# Substitutions in a minibinder against a myxococcal epoxide hydrolase domain

The target is a limonene-1,2-epoxide hydrolase domain-containing protein from Myxococcia: MPSTSNTPTDSTATRSAQQIVEAFVSALERLDYDAAIALAGDDIRWVNYPWTTSRNKRQFEKALRLMFGDATRFEVQYSDIHERGDGVVYTDRVDIFEGGGMKMTLPVQGEFRVRDGRIVEWVDRFSWAKLVGQIGRSLPAILKHRLGR

The starting design is a 74-residue minibinder: SNDEEEVKKLFKEVMKLFAQGDKEKVEKVLEEWYKKAKGDFKDFIKSLLKELKSPDFNFIEFVHLFKEFFASLN

The site is largely hydrophobic, with some charged residues. Binder helix 1 lies against the target's helical Trp128, Val132, Ile135 and Leu139, while binder Phe18, Lys23 and Phe57 gather around target Trp51, on a strand. Binder helix 4 meets target Ala63, Leu66 and Met67 and forms salt bridges with target Lys62, Asp70 and Arg146.

All structures and effects on binding here are computed rather than measured, and rest on how a predicted interface is rated. Each mutant is compared with the template, the best design so far. Residues belong to the binder unless marked as the target's.

## Asparagine 58 to histidine, glutamate 61 to aspartate, asparagine 74 to leucine

The predicted effect of these substitutions is weaker binding. In the template, loop residue Asn58 hydrogen-bonds to the backbone of target Thr53, Glu61 in helix 4 pairs with target Lys62, and terminal Asn74 touches target Leu147. The mutant cannot be placed reliably, so disruption of the polar contacts is only a possible cause.

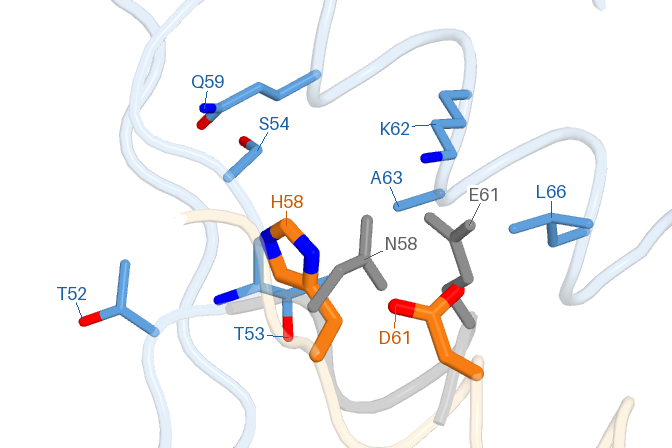
Asparagine 58 to histidine and glutamate 61 to aspartate, with old side chains gray, new ones orange, and target residues including Thr53 and Lys62 blue. In every panel, a dashed line is a polar contact in that particular model; only those that persist from model to model count as bonds in the text.

## Phenylalanine 44 to histidine, lysine 67 to leucine, alanine 71 to glycine

Following these substitutions, the target is predicted to be bound about as well as by the template, which is retained. In helix 4, Leu67 trades a salt bridge with target Asp70 for packing and a backbone hydrogen bond with target Arg146. Losses may offset this: Gly71 leaves that arginine, and Phe18 loses its hydrogen bond to target Trp51. Position 44, in helix 3, stays outside the interface.

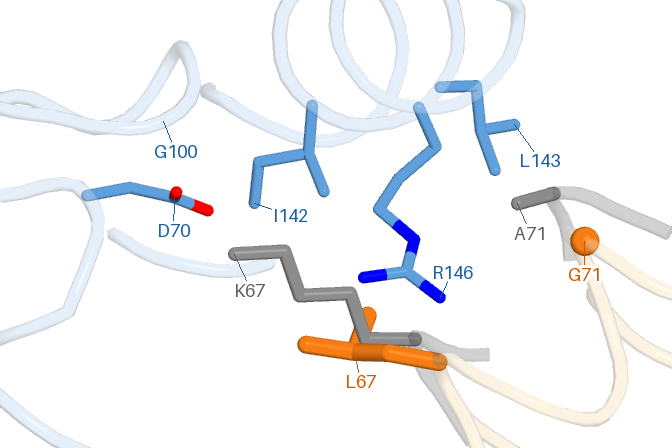
Lysine 67 to leucine and alanine 71 to glycine, with target Asp70, Ile142 and Arg146.

## Glutamate 4 to isoleucine, phenylalanine 11 to proline, alanine 19 to leucine

The computed verdict on these helix 1 substitutions is a loss. In the template, Glu4 grazes target Leu143, Phe11 rests on target Ile135, and Ala19 meets target Trp128. No dependable complex emerges. Proline is a plausible culprit, since it removes an aromatic contact and interrupts helical hydrogen bonding, but its effect is not isolated.

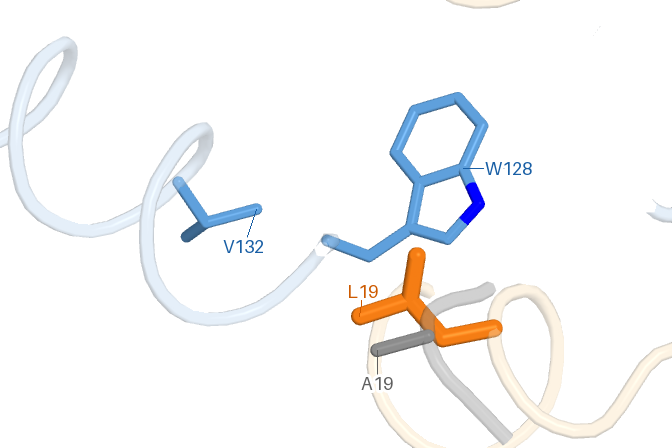
Alanine 19 to leucine, with target Trp128 and Val132.

## Asparagine 2 to lysine, methionine 15 to leucine, phenylalanine 62 to threonine

Evaluated for binding, this set receives a strongly unfavorable prediction. Of the original residues, only Met15 in helix 1 steadily touches the target, at Val132. The mutant's position is uncertain, so contacts cannot explain the size of the loss.

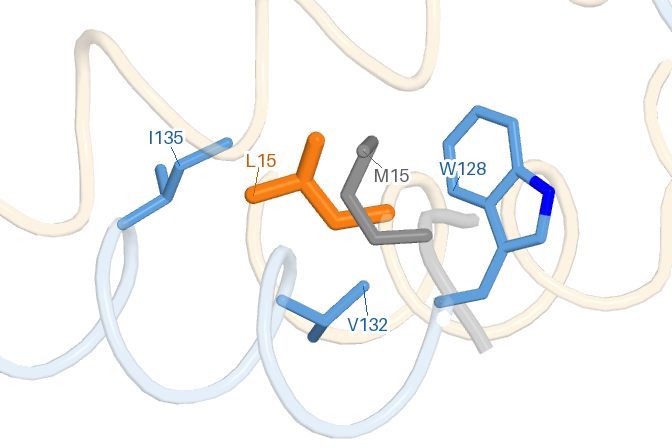
Methionine 15 to leucine, overlaid on the template's pose, with target Trp128, Val132 and Ile135.

## Valine 26 to isoleucine, lysine 38 to serine, lysine 67 to phenylalanine

Against this target, the combination is a predicted improvement. Phe67 gives up the salt bridge to target Asp70 and settles among target Met102, Ile135, Leu139, Ile142 and Arg146, a mostly nonpolar patch that should suit a ring. The longer Ile26 reaches target Trp51 from helix 2, while loop residue Ser38 makes no lasting contact. Phe59 gains contact with target Asn48, and Asn58 loses its hydrogen bond. This mutant becomes the template.

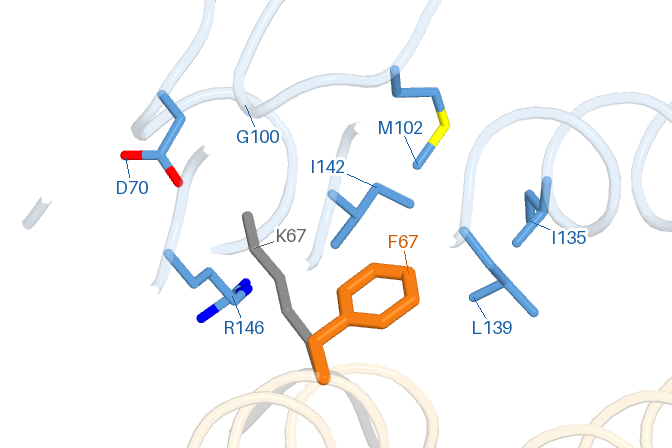
Lysine 67 to phenylalanine, with target Asp70, Met102, Ile142 and Arg146.

## Aspartate 56 to isoleucine, glutamate 68 to proline, asparagine 74 to methionine

The expected result is that binding weakens. Ile56 adds loop packing against target Arg55 and Gln59, and Met74 still meets target Leu147. Pro68, however, forfeits the salt bridge to target Arg146 and may distort helix 4. Asn58 and Phe59 also part from target Thr53 and Asn48, respectively.

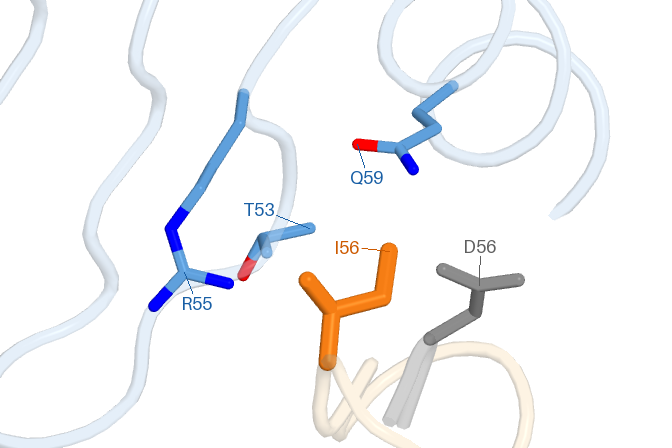
Aspartate 56 to isoleucine, with target Thr53, Arg55 and Gln59.

## Proline 55 to valine, aspartate 56 to leucine, glutamate 61 to glutamine

With these substitutions, the target is expected to be bound less well than by the template. The new loop residues only brush target Arg55 and Gln59. Gln61 stays against target Leu66 but lacks the charge to pair with target Lys62. That may contribute, as may the renewed loss of contact with target Thr53 and Asn48.

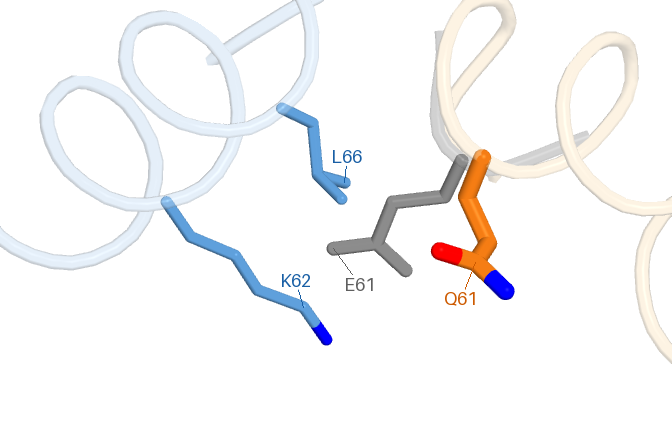
Glutamate 61 to glutamine, with target Lys62 and Leu66.

## Phenylalanine 18 to glycine, glycine 21 to alanine, phenylalanine 57 to tryptophan

The modelled verdict is a loss. Gly18, in helix 1, keeps the backbone hydrogen bond to target Trp51 but has no ring to lay against target Trp51 and Trp128. In the loops, Ala21 gains packing with target Pro50 and Trp57 stays on target Trp51, apparently without making up the difference.

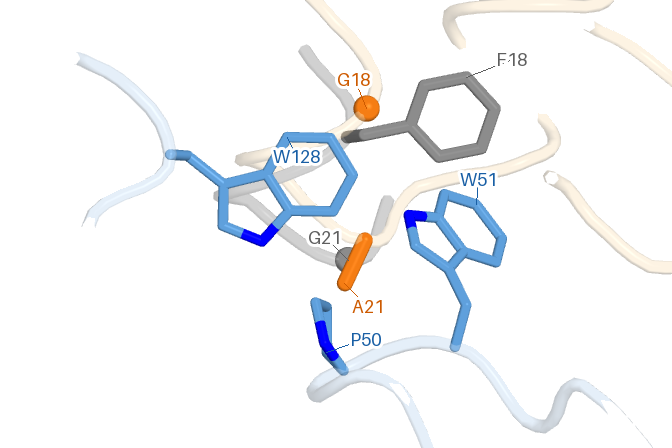
Phenylalanine 18 to glycine and glycine 21 to alanine, with target Pro50, Trp51 and Trp128.

## Glutamate 4 to leucine, lysine 8 to valine, phenylalanine 67 to leucine

The computed call on binding is neutral, and the template stands. Leu4 gains packing against target Leu143, whereas Val8 only skims target Leu139 and Leu67 barely reaches the patch that phenylalanine fills. The gain and losses may cancel.

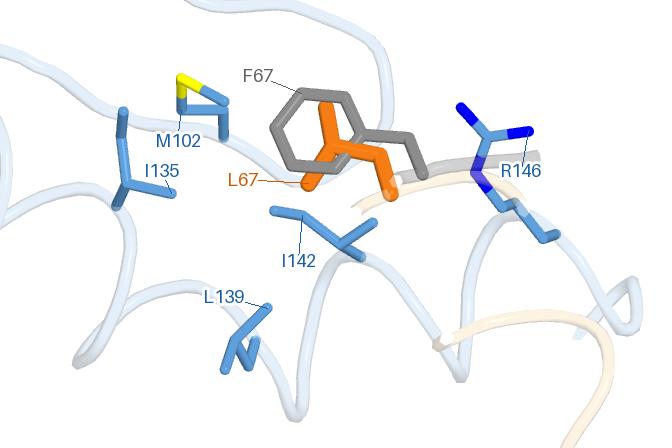
Phenylalanine 67 to leucine, with target Met102, Leu139, Ile142 and Arg146.

## Lysine 8 to valine, methionine 15 to leucine, alanine 71 to glycine

This set is a predicted improvement in binding. Position 8 shifts from target Leu139 to target Leu143, and branched Leu15 meets target Ile135 as well as Val132, suggesting a better hydrophobic fit for helix 1. Gly71 nearly releases target Arg146, which Phe70 now touches. Glu4 gains a salt bridge to target Arg149, although Phe59 and Phe67 leave target Asn48 and Ile135. No substitution can be credited alone, and all three enter the template.

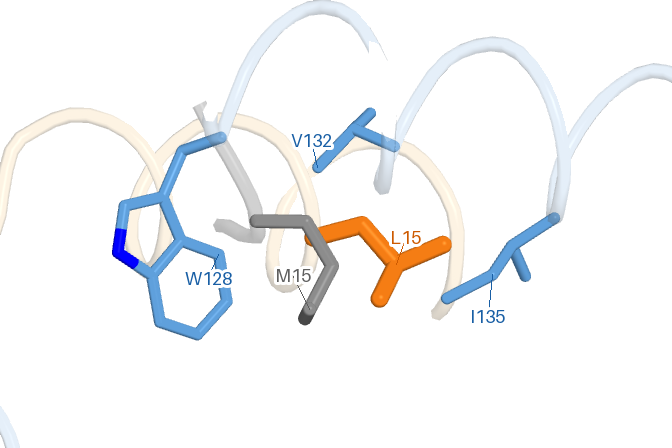
Methionine 15 to leucine, with target Trp128, Val132 and Ile135.

## Phenylalanine 62 to threonine

The predicted effect of this substitution alone is stronger binding, and it joins the template. Neither side chain steadily touches the target, so the benefit is presumably indirect, perhaps through the seating of helix 4. Phe67 picks up contact with target Met102, while Ile60 and Glu61 lose packing against target Thr53 and Lys62. The earlier poor result with Leu15 and Thr62 may therefore reflect Lys2 or the different template.

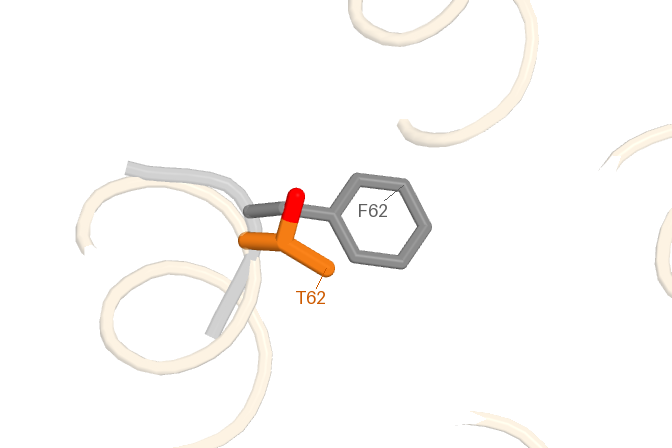
Phenylalanine 62 to threonine, with no target residue near enough to draw.

## Phenylalanine 18 to arginine, aspartate 56 to leucine, phenylalanine 67 to lysine

Following these substitutions, the target is predicted to be bound far worse than by the template, and no reliable pose is found. Charges replace the rings that face target Trp51 and target Met102, Ile142 and Arg146. Leucine also cannot reproduce Asp56's salt bridge to target Arg58 or its hydrogen bond to target Gln59. Any of these could contribute.

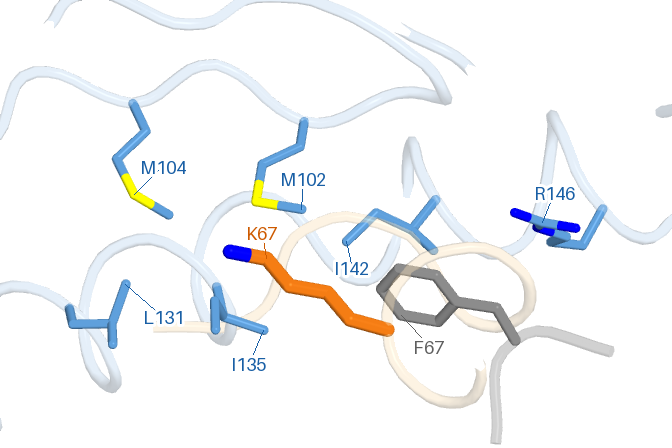
Phenylalanine 67 to lysine, overlaid on the template's pose, with target Met102, Ile142 and Arg146.

## Phenylalanine 67 to aspartate

The computed verdict is a large loss, with no trustworthy placement of the binder. Aspartate could in principle pair with target Arg146, but it sacrifices the ring's packing and would probably bury a charge beside target Met102 and Ile142.

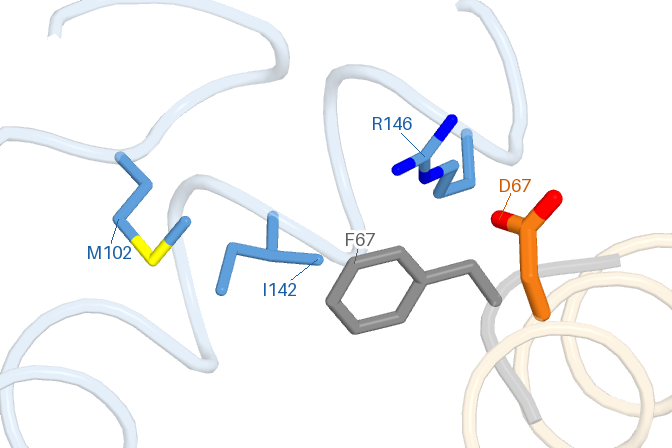
Phenylalanine 67 to aspartate, with target Met102, Ile142 and Arg146.

## Valine 8 to alanine

Evaluated for binding, this substitution is predicted to be neutral, and the template keeps valine. Alanine gives up most of the packing with target Leu139 and Leu143, while Glu4 gains contact with target Leu147. Bulk at position 8 appears dispensable.

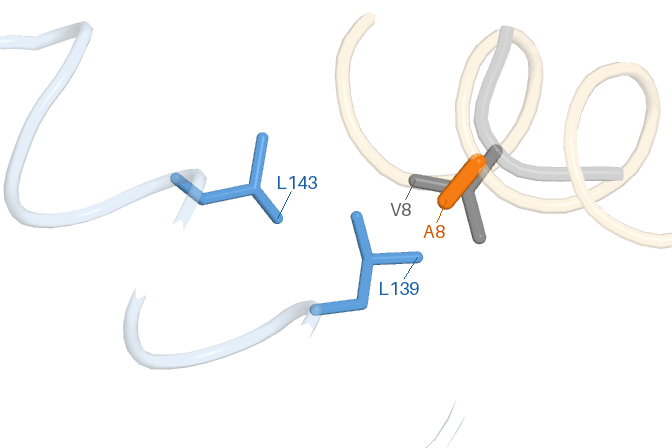
Valine 8 to alanine, with target Leu139 and Leu143.

## Alanine 19 to serine, glycine 71 to lysine, asparagine 74 to glutamine

Against this target, a severe impairment is predicted. Local contacts change little and do not explain its size: Ser19 still meets target Trp128, Lys71 grazes target Arg146, and Gln74 stays on target Leu147. Losses elsewhere may matter more, as Glu4, Ile60 and Phe70 part from target Arg149, Ala63 and Arg146, respectively.

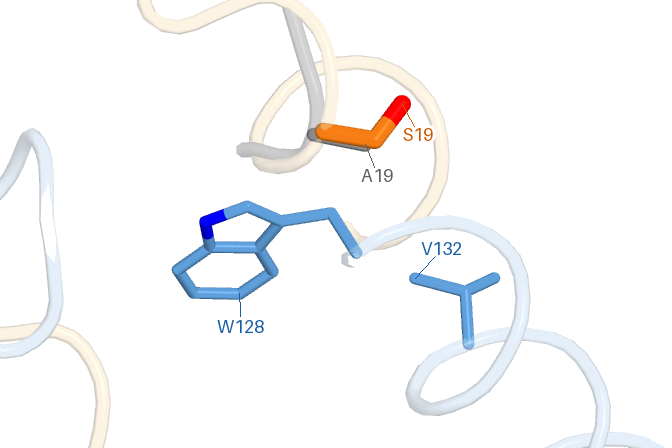
Alanine 19 to serine, with target Trp128 and Val132.

## Glutamate 4 to aspartate, glutamate 61 to arginine, phenylalanine 67 to isoleucine

The expected effect is much weaker binding. The shorter Asp4 loses the salt bridge to target Arg149, charge reversal at 61 breaks the one to target Lys62, and Ile67 no longer reaches target Met102. New contacts, including a pairing of Asp56 with target Lys62, apparently fail to compensate.

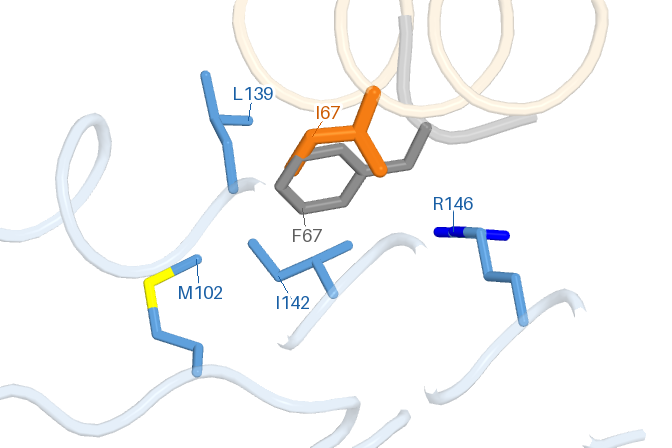
Phenylalanine 67 to isoleucine, with target Met102, Ile142 and Arg146.

## Isoleucine 60 to lysine

After this substitution, the target is expected to be bound far worse than by the template. Ile60, in helix 4, nestles among target Trp46, Ala63, Leu66 and Met67. The mutant has no convincing pose, plausibly because this nonpolar pocket cannot repay the cost of stripping water from lysine.

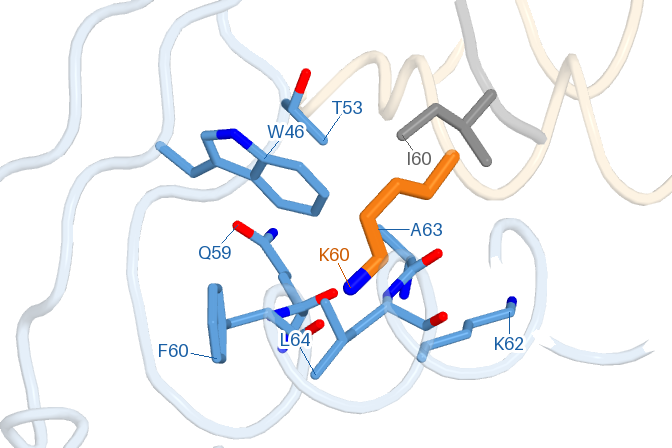
Isoleucine 60 to lysine, overlaid on the template's pose, with target Trp46, Thr53 and Ala63.

## Valine 8 to alanine, glutamate 51 to phenylalanine, leucine 65 to methionine

The modelled verdict is a gain, and all three substitutions are kept. Ala8 again loosens contact with target Leu139 and Leu143. Positions 51, in helix 3, and 65, in helix 4, have no steady partner on the target before or after. Glu61 regains packing with target Lys62, and Phe70 leaves target Arg146. Since Ala8 alone is neutral, Phe51 or Met65 may help indirectly, though the contacts do not show how.

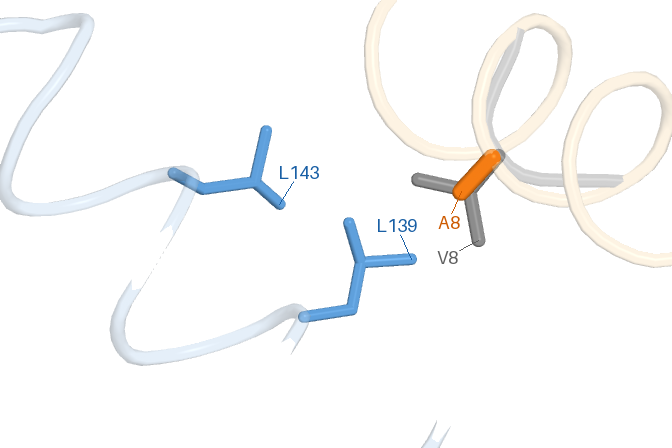
Valine 8 to alanine in this mutant, with target Leu139 and Leu143.

## What the target wants from a binder

This last mutant is the best overall, with a confidently modelled interface and predicted binding far better than at the start. It carries Ala8, Leu15, Ile26, Ser38, Phe51, Thr62, Met65, Phe67 and Gly71.

Final design: SNDEEEVAKLFKEVLKLFAQGDKEKIEKVLEEWYKKASGDFKDFIKSLLKFLKSPDFNFIETVHMFFEFFGSLN

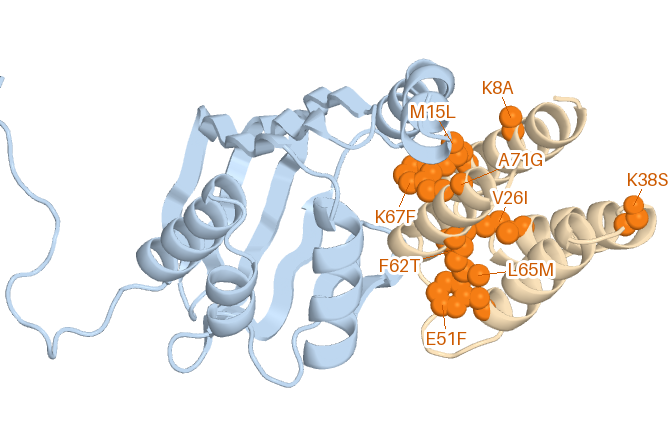
The final complex, with the target pale blue, the binder pale orange, and side chains that differ from the start as orange spheres.

The predictions favor hydrophobic anchors, most clearly Ile60 in the pocket by target Trp46 and Leu66, and Phe67 against target Met102, Ile142 and Arg146. Leucine at 67 is tolerated in combination with other changes. Grouped substitutions give less direct support to Phe18 and Ile26 around target Trp51, and to nonpolar Phe11, Leu15 and Ala19 along the target's helical face.

Around these anchors, the predictions favor acidic side chains: Glu4 for target Arg149, Asp56 for target Gln59, and Glu61 for target Lys62. Position 8 can be small, and threonine is preferred to phenylalanine at 62 despite lying outside the contact surface. The clearest things to avoid are lysine at 60 and aspartate at 67. Prolines within helices, removal of the ring at 18, and loss of the acid at 61 also consistently accompany weaker predicted binding.